Designing a minibinder for a Corynebacterium ATP-binding cassette protein

The target is an ATP-binding cassette domain-containing protein from Corynebacterium: MLVVDCEFGFDHSIGTMSSAFEPGKIYGLCGPNGSGKTTLARTVAGEIHPYSGSVTLDGQPTSDGNMVGRLAYISRPEFYPDLSVGEHIKLLEKYSKQDFSAAIEQWALAELLDSPPSRLSSGQQQRVYLGTQLLMHRDVTIVDEPERHLDQDWVEVCCAQLRDIADQGSVVLVATHSPVVRNSCDDILSIGA

The starting design is a minibinder of 63 residues: DEDEMDRLVERFIRLFKRGPPTFSDGTDPEYRRLMRRLMVALDNDDPEEFKRVLNELAEYRRR

Predicted starting complex, target first:
């Protein structure tokens, strides 16, 4: 059970959230640009400290060091420099003990495998990052603007994969501006109303 | 040892907890050589070499 009961912000509170999030569901964090969706998402992920209150998974703070491997925060693509896409996948397959063949097919990654990420367009980087990061099972998956740099067909692939990981028992939070992504969520939480 | 390589890969991922090193590390010849050795050790299923490189990467990160 992920429980968020906090104010979020850096120098001052820019918003509050008081909710419990169930396994197996997708929750949309929606609001205008500058509403604090990213700040909230990073706070829930334990990357930054809440301004006040707490964020816990099964009673433990999400900032706790033993949360490694239990939470994923997926935002802007991050890659090991100088490794090809295929080499990233090889490391992640070993780490996760997951077979990435289906993700390679679903995200059309085969033609990208030999390229280092620096040779990819922003959209290609986004596809590689989502296709590899979403496959790795977590108790909580937090995705910040997955639609970034993607056309609608790829957004729909993303939504299908978010549904799959929720159906496997994950809590999914997605910060989004996309009506397609929003419409795929089980519940919507408005930020900055 | 399959279990040993699995544990070493997990240790590597934890060393770079929030992802890969900075852009400046990507242009550093020492970092690039270590990562090439790491990937060769992984391809060869060589946990002793993988562990050696991982220890050297840990020292590199502390600098």
């Amino acid at each position: 059970m992920l429980v968020v009961d906090c104010e979020f912000g850096f120098d001052h509170s820019i918003g509050t959230m008081s909710s419990a999030f169930e396994p197996g569901k997708i929750y949309g964090l929606c609001g205008p640009n500058g509403s604090g969706k990213t700040t909230l998402a990073r706070t829930v992920a334990g990357e930054i400290h809440p301004y006040s209150g707490s964020v816990t998974l099964d009673g433990q703070p999400t900032s706790d060091g033993n949360m490694v491997g239990r939470l994923a925060y997926i935002s802007r693509p991050e890659f090991y420099p100088d490794l090809s896409v295929g080499e990233h996948i090889k490391l992640l397959e070993k780490y996760s003990k997951q077979d990435f063949s289906a993700a390679i097919e679903q995200w059309a990654l085969a033609e990208l495998l030999d390229s280092p990420p620096s040779r990819l367009s922003s959209g290609q980087q986004q596809r590689v990052y989502l296709g590899t990061q979403l496959l790795m099972h977590r108790d909580v998956t937090i995705v910040d603007e997955p639609e970034r740099h993607l056309d609608q067909d790829w957004v729909e692939v993303c939504c299908a994969q978010l549904r799959d990981i929720a159906d496997q028992g994950s809590v999914v939070l997605v910060a989004t501006h996309s009506p397609v992504v929003r419409n795929s969520c089980d519940d919507i939480l408005s930020i900055g109303a | 040892d399959e279990d040993e390589m699995d544990r070493l890969v997990e240790r590597f991922i934890r060393l770079f907890k929030r992802g890969p090193p900075t852009f400046s590390d990507g242009t550093d010849p020492e970092y690039r050589r270590l990562m090439r050795r790491l990937m060769v050790a992984l391809d060869n299923d060589d946990p002793e070499e993988f562990k050696r490189v991982l220890n050297e990467l840990a020292e590199y990160r502390r600098r």

The site combines a target loop, carrying Y80, P81, D82 and L83, with a helical surface where L91 and Y95 lie among the charged E87, K90 and K94. The binder's first helix meets Y80, L91, K94 and Y95, while its second runs from P81 and D82 across to K90 and L91. All structures and outcomes here are computed by a model, and none is measured. Each round alters the incumbent, the best design so far, and is compared with it.

Round 1. Problem: What does R32E, in the binder's second helix, do to the starting design? Solution: It is predicted to weaken binding. R32 forms a salt bridge with target D82. Glutamate still touches D82 but sets one negative charge beside another, so repulsion probably replaces attraction. New contacts from binder P20 to target P81 and binder T27 to D82 do not make up the difference, and the starting design stays.

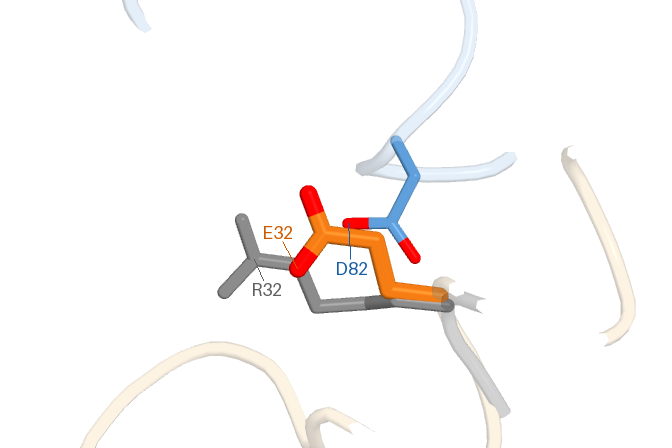
R32E beside target D82, with the old side chain in gray, the new one in orange and the target's residues in blue. These views use one predicted model apiece and draw its polar contacts as dashes; a bond that most other predictions lack is treated as absent in the text.

Round 2. Problem: How does I13V, in the first helix, fare? Solution: Predicted affinity falls, and the change is dropped. Both isoleucine and valine rest against target Y95. Valine is one carbon smaller, so it may cover the aromatic ring less fully even though the contact survives.

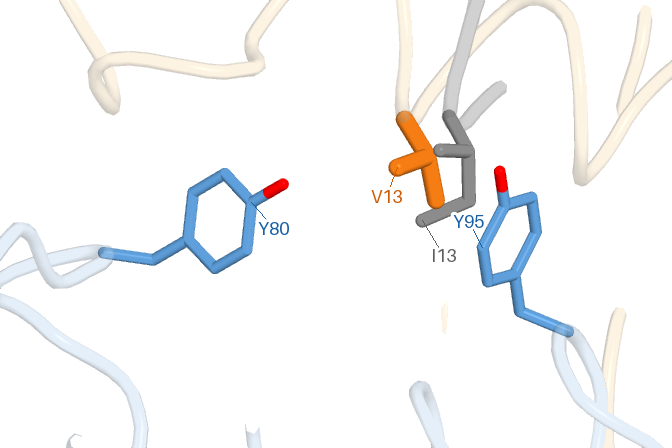
I13V with target Y80 and Y95.

Round 3. Problem: What follows from K17R + L42F, in the binder's loop and second helix respectively? Solution: The design is more likely to bind, by the model, and becomes the incumbent. Position 17 merely trades a glancing touch on target V68 for one on L71. F42 keeps leucine's contacts with target K90 and L91 and also reaches K94. Elsewhere, binder M35 gains target Y80 and binder D6 loses its packing against target K97. An aromatic ring lying along the lysines' hydrocarbon stems is a plausible source of the gain, but neither change is tested alone.

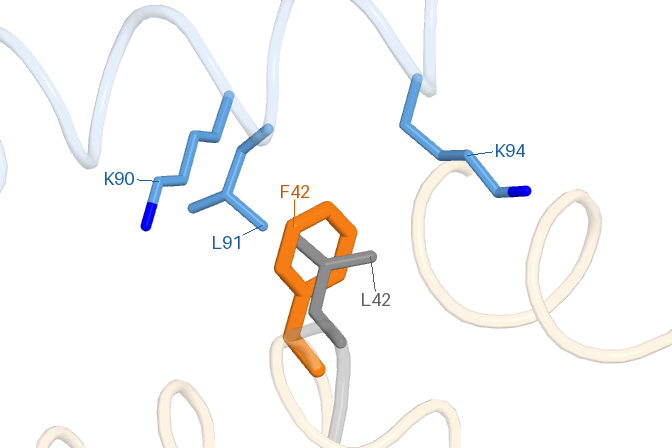
L42F with target K90, L91 and K94.

Round 4. Problem: What is the effect of M39R in the second helix? Solution: Predicted affinity falls sharply, so methionine stays. M39 nestles against target L83, E87 and L91, whereas with arginine the model cannot place the binder reliably. Although E87 might seem a good partner for a positive charge, burying that charge beside two leucines is probably too costly.

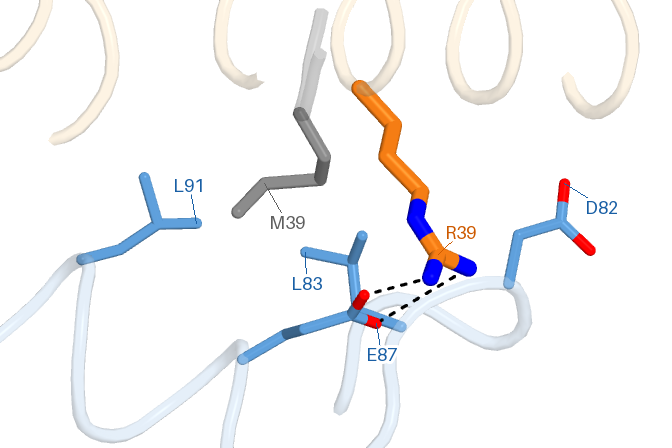
M39R with target D82, L83, E87 and L91.

Round 5. Problem: What does I13V do in the first helix now that the binder carries R17 and F42? Solution: It is again predicted to weaken binding and is not kept. Valine still meets target Y95, but binder F12 loses target L91, and binder P21 loses target Y80 and P81. The same result in two backgrounds suggests that less bulk here loosens the surrounding fit.

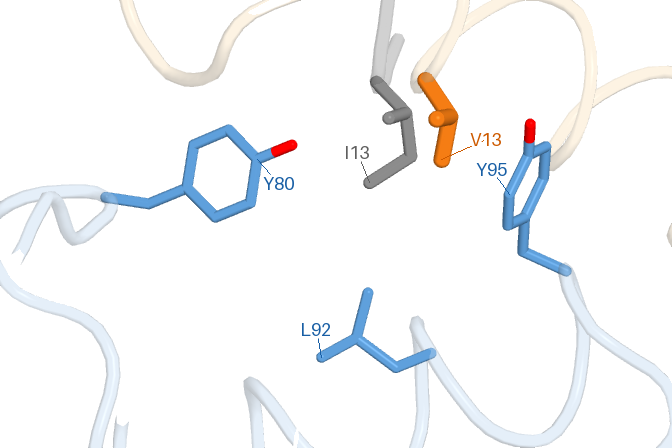
I13V with target Y80, L92 and Y95.

Round 6. Problem: How does the design respond to R14D + F16M, both in the first helix? Solution: By the model, it is less likely to bind, and the incumbent stands. R14 leans on target V68, while the short aspartate finds no lasting partner. M16 keeps the contact with target Y80, though without an aromatic ring. Binder F12 loses target L91, binder P21 loses target P81, and binder R36 loses a salt bridge to target D82. Binder D43 also ends up near the like-charged target E87. Either change could be behind these scattered effects.

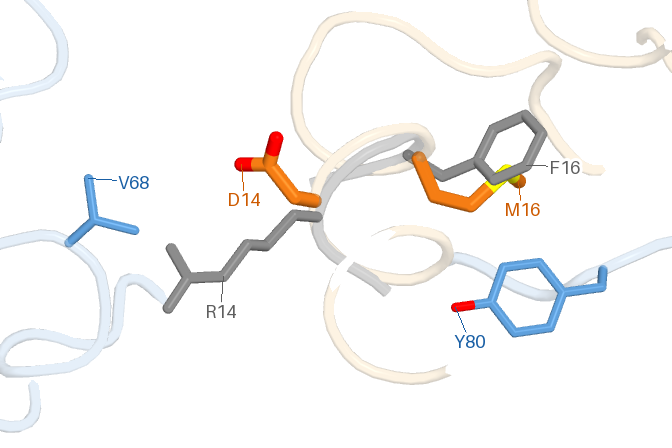
R14D + F16M with target V68 and Y80.

Round 7. Problem: What happens with T27I, in the binder's loop? Solution: Predicted affinity rises, and I27 joins the incumbent. Threonine has no stable contact here, but isoleucine lies against target P81 and D82, and its nonpolar side chain probably suits the proline ring. Nearby, binder P20 gains target F79 and Y80, and binder F23 gains P81. These additions appear to outweigh the loss of Y80 contacts from binder P21 and M35, and of a hydrogen bond from binder R36 to the D82 backbone.

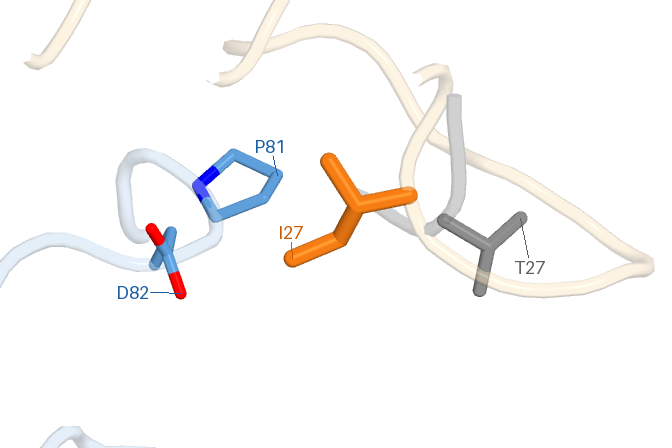
T27I with target P81 and D82.

Round 8. Problem: What comes of R14E + F42Y, one change in each helix? Solution: The pair is predicted to weaken binding greatly and is discarded. Where R14 rests on target V68, glutamate only grazes V68 and Y95. Y42 holds target K90 and L91 but gives up K94. In the binder's loop, P21 loses target P81 and I27 loses target D82. Binder D6 and M35 gain packing against target K94 and Y80 respectively, and binder R36 regains its backbone hydrogen bond, without rescuing the design. An acid at position 14 has now featured in two setbacks, though never alone.

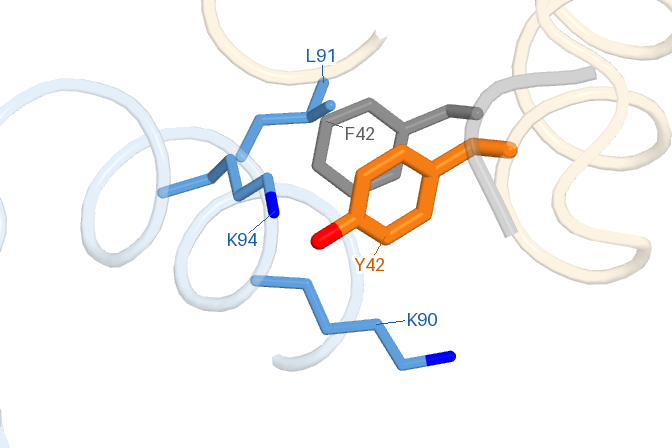
F42Y with target K90, L91 and K94.

Round 9. Problem: Where does F16W + F42Y, again one change per helix, leave the design? Solution: Predicted affinity is about the same, and the incumbent is retained. W16 touches target Y80 as phenylalanine does, Y42 keeps target K90, L91 and K94, and binder V9 gains L91. Both positions seem to accept another aromatic ring. That casts suspicion on R14E in round 8, although W16 could be masking a cost of Y42 here.

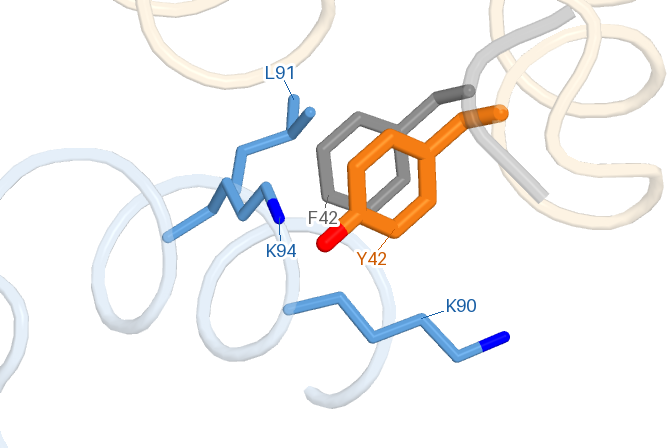
F42Y beside target K90, L91 and K94.

Round 10. Problem: How does the loop change D25G play out? Solution: The model finds the design far less likely to bind, so D25 remains. Neither residue makes lasting contact with the target, yet binder P21 comes off target P81 and binder I27 off target D82. Binder M35 does gain target Y80, and binder R36 bonds to the D82 backbone. Glycine allows much more backbone freedom, so it may unsettle the loop shape that presents P21 and I27.

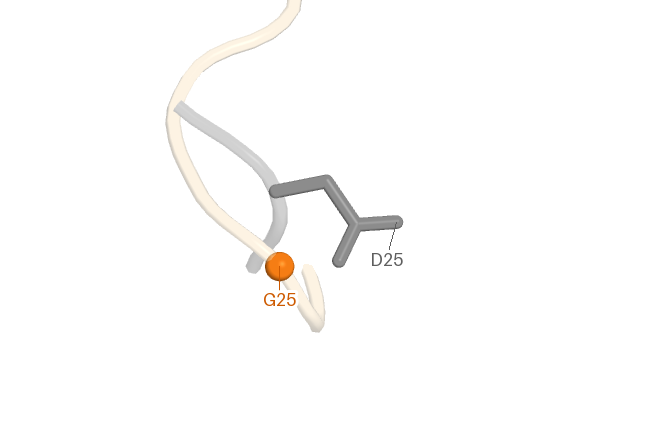
D25G, with no target residue close enough to be drawn.

Round 11. Problem: What does S24F, in the same loop, do? Solution: Predicted affinity falls steeply, and serine is kept. Position 24 has no consistent target partner before or after, but binder F23 and I27 both lose target P81. The effect is probably indirect, with a bulky ring distorting a loop that accommodates a small polar residue.

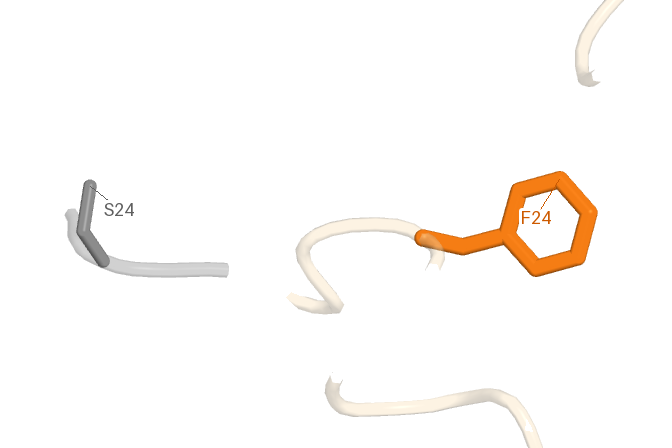
S24F, with the old binder laid onto the new pose and no target residue near enough to be drawn.

Round 12. Problem: What is the result of I13F in the first helix? Solution: It is predicted to strengthen binding and is carried forward. Isoleucine touches only target Y95, whereas phenylalanine reaches Y80, L91, L92 and Y95. The ring appears to fill a hydrophobic space between the target's loop and helix. This fits the valine results too: among the residues tried here, predicted affinity rises with size.

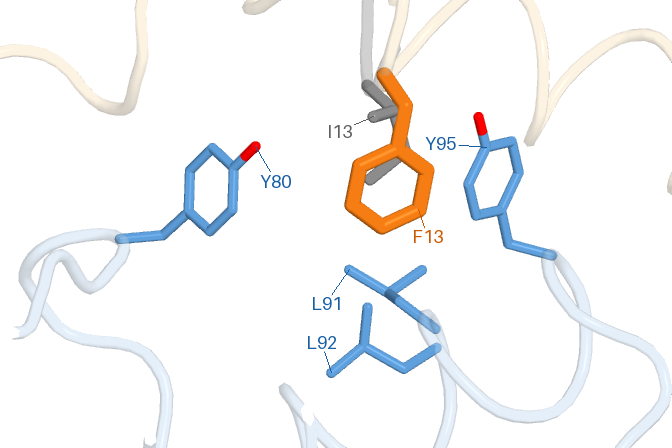
I13F with target Y80, L91, L92 and Y95.

Round 13. Problem: With F13 in the binder, how does the loop change S24F fare? Solution: Once more the design is much less likely to bind, by the model, and the incumbent holds. Like serine, F24 has no settled contact with the target. Binder F13, P21 and I27 lose target Y80, P81 and D82 respectively, while binder R17 gains target V68 and binder R36 bonds to the D82 backbone. Better packing in the helix apparently cannot offset a disturbed loop.

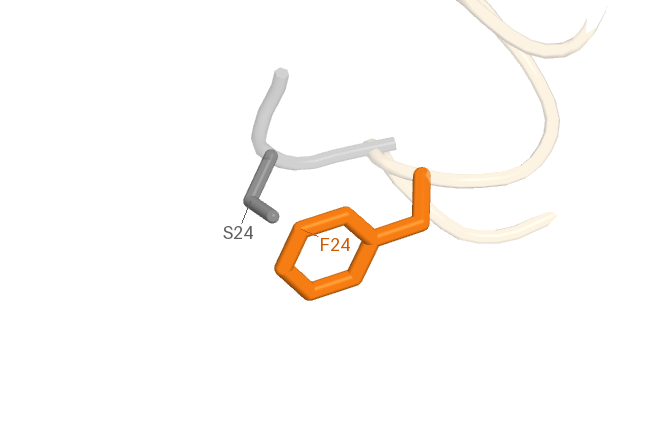
S24F, with the old binder overlaid on the new pose and no target residue within drawing range.

Round 14. Problem: What follows from R17E + M39Y, in the loop and second helix? Solution: Predicted affinity falls, and neither change is adopted. E17 picks up target V68, where R17 has no regular contact, and Y39 keeps methionine's partners, target L83, E87 and L91. Binder R36 gains its hydrogen bond to the target D82 backbone. However, binder F12 loses L91, binder P21 loses target P81, and the salt bridge from binder D43 to target K90 breaks. The stiff tyrosine may nudge its neighbours off the target, but E17 could contribute as well.

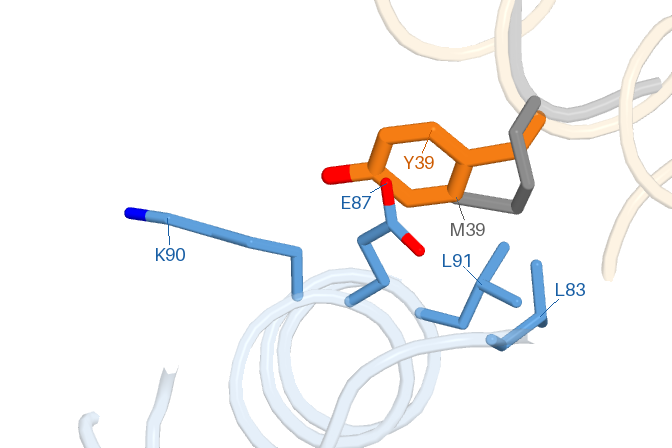
M39Y with target L83, E87, K90 and L91.

Round 15. Problem: What happens when the loop and second helix receive S24F + M39Y? Solution: The combination is predicted to weaken binding, leaving the incumbent in place. Position 24 still lacks a steady partner, while Y39 adds target K90 to L83, E87 and L91. Binder R18 gains target E47 and binder R36 bonds to the target D82 backbone, but binder F12, F13 and P21 lose target L91, Y80 and P81 respectively. These nonpolar contacts may matter more than the new ones. The contacts do not explain why the setback is milder than with S24F alone.

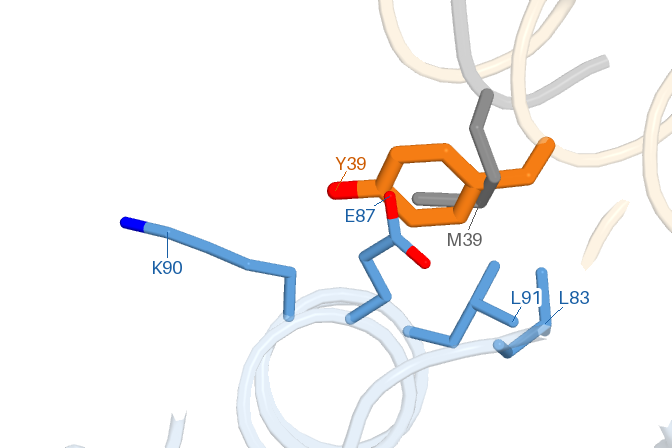
M39Y beside target L83, E87, K90 and L91.

The best design overall comes from round 12 and carries I13F + K17R + T27I + L42F. Its predicted affinity is far above that of the starting design, and its interface is modelled with confidence: DEDEMDRLVERFFRLFRRGPPTFSDGIDPEYRRLMRRLMVAFDNDDPEEFKRVLNELAEYRRR

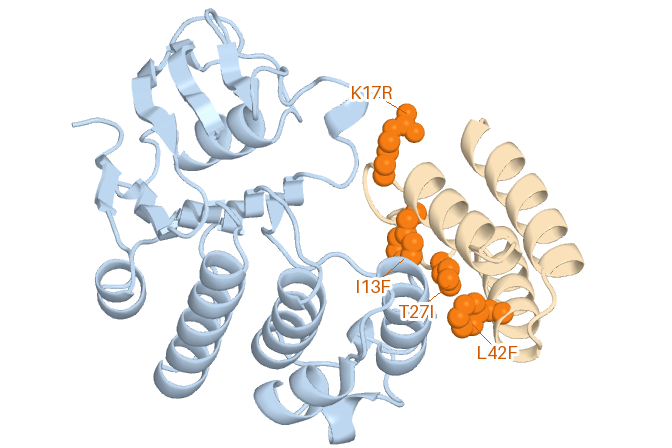
The whole final complex, with the target in pale blue, the binder in pale orange and the side chains that differ from the start as orange spheres.

Against this target, the predictions favor a nonpolar core bordered by complementary charges. On the binder, that means phenylalanine at 13 to span target Y80, L91, L92 and Y95, flanked by F12 and an aromatic residue at 16. It also means a flexible, uncharged methionine at 39 against target L83 and L91, and probably an aromatic ring at 42 along target K90, L91 and K94. Position 32 favors a positive charge facing target D82. Binder D6, R36 and D43 form further salt bridges with target K94, E87 and K90 respectively, though they are never varied.

In the binder's loop, the predictions favor isoleucine at 27 against target P81 and D82, with S24 and D25 preserved even though neither grips the target. They disfavor a smaller side chain at 13, an acid at 32, arginine at 39, a bulky ring at 24 and glycine at 25. Acids at 14 and tyrosine at 39 also look unfavorable, on the weaker evidence of paired changes.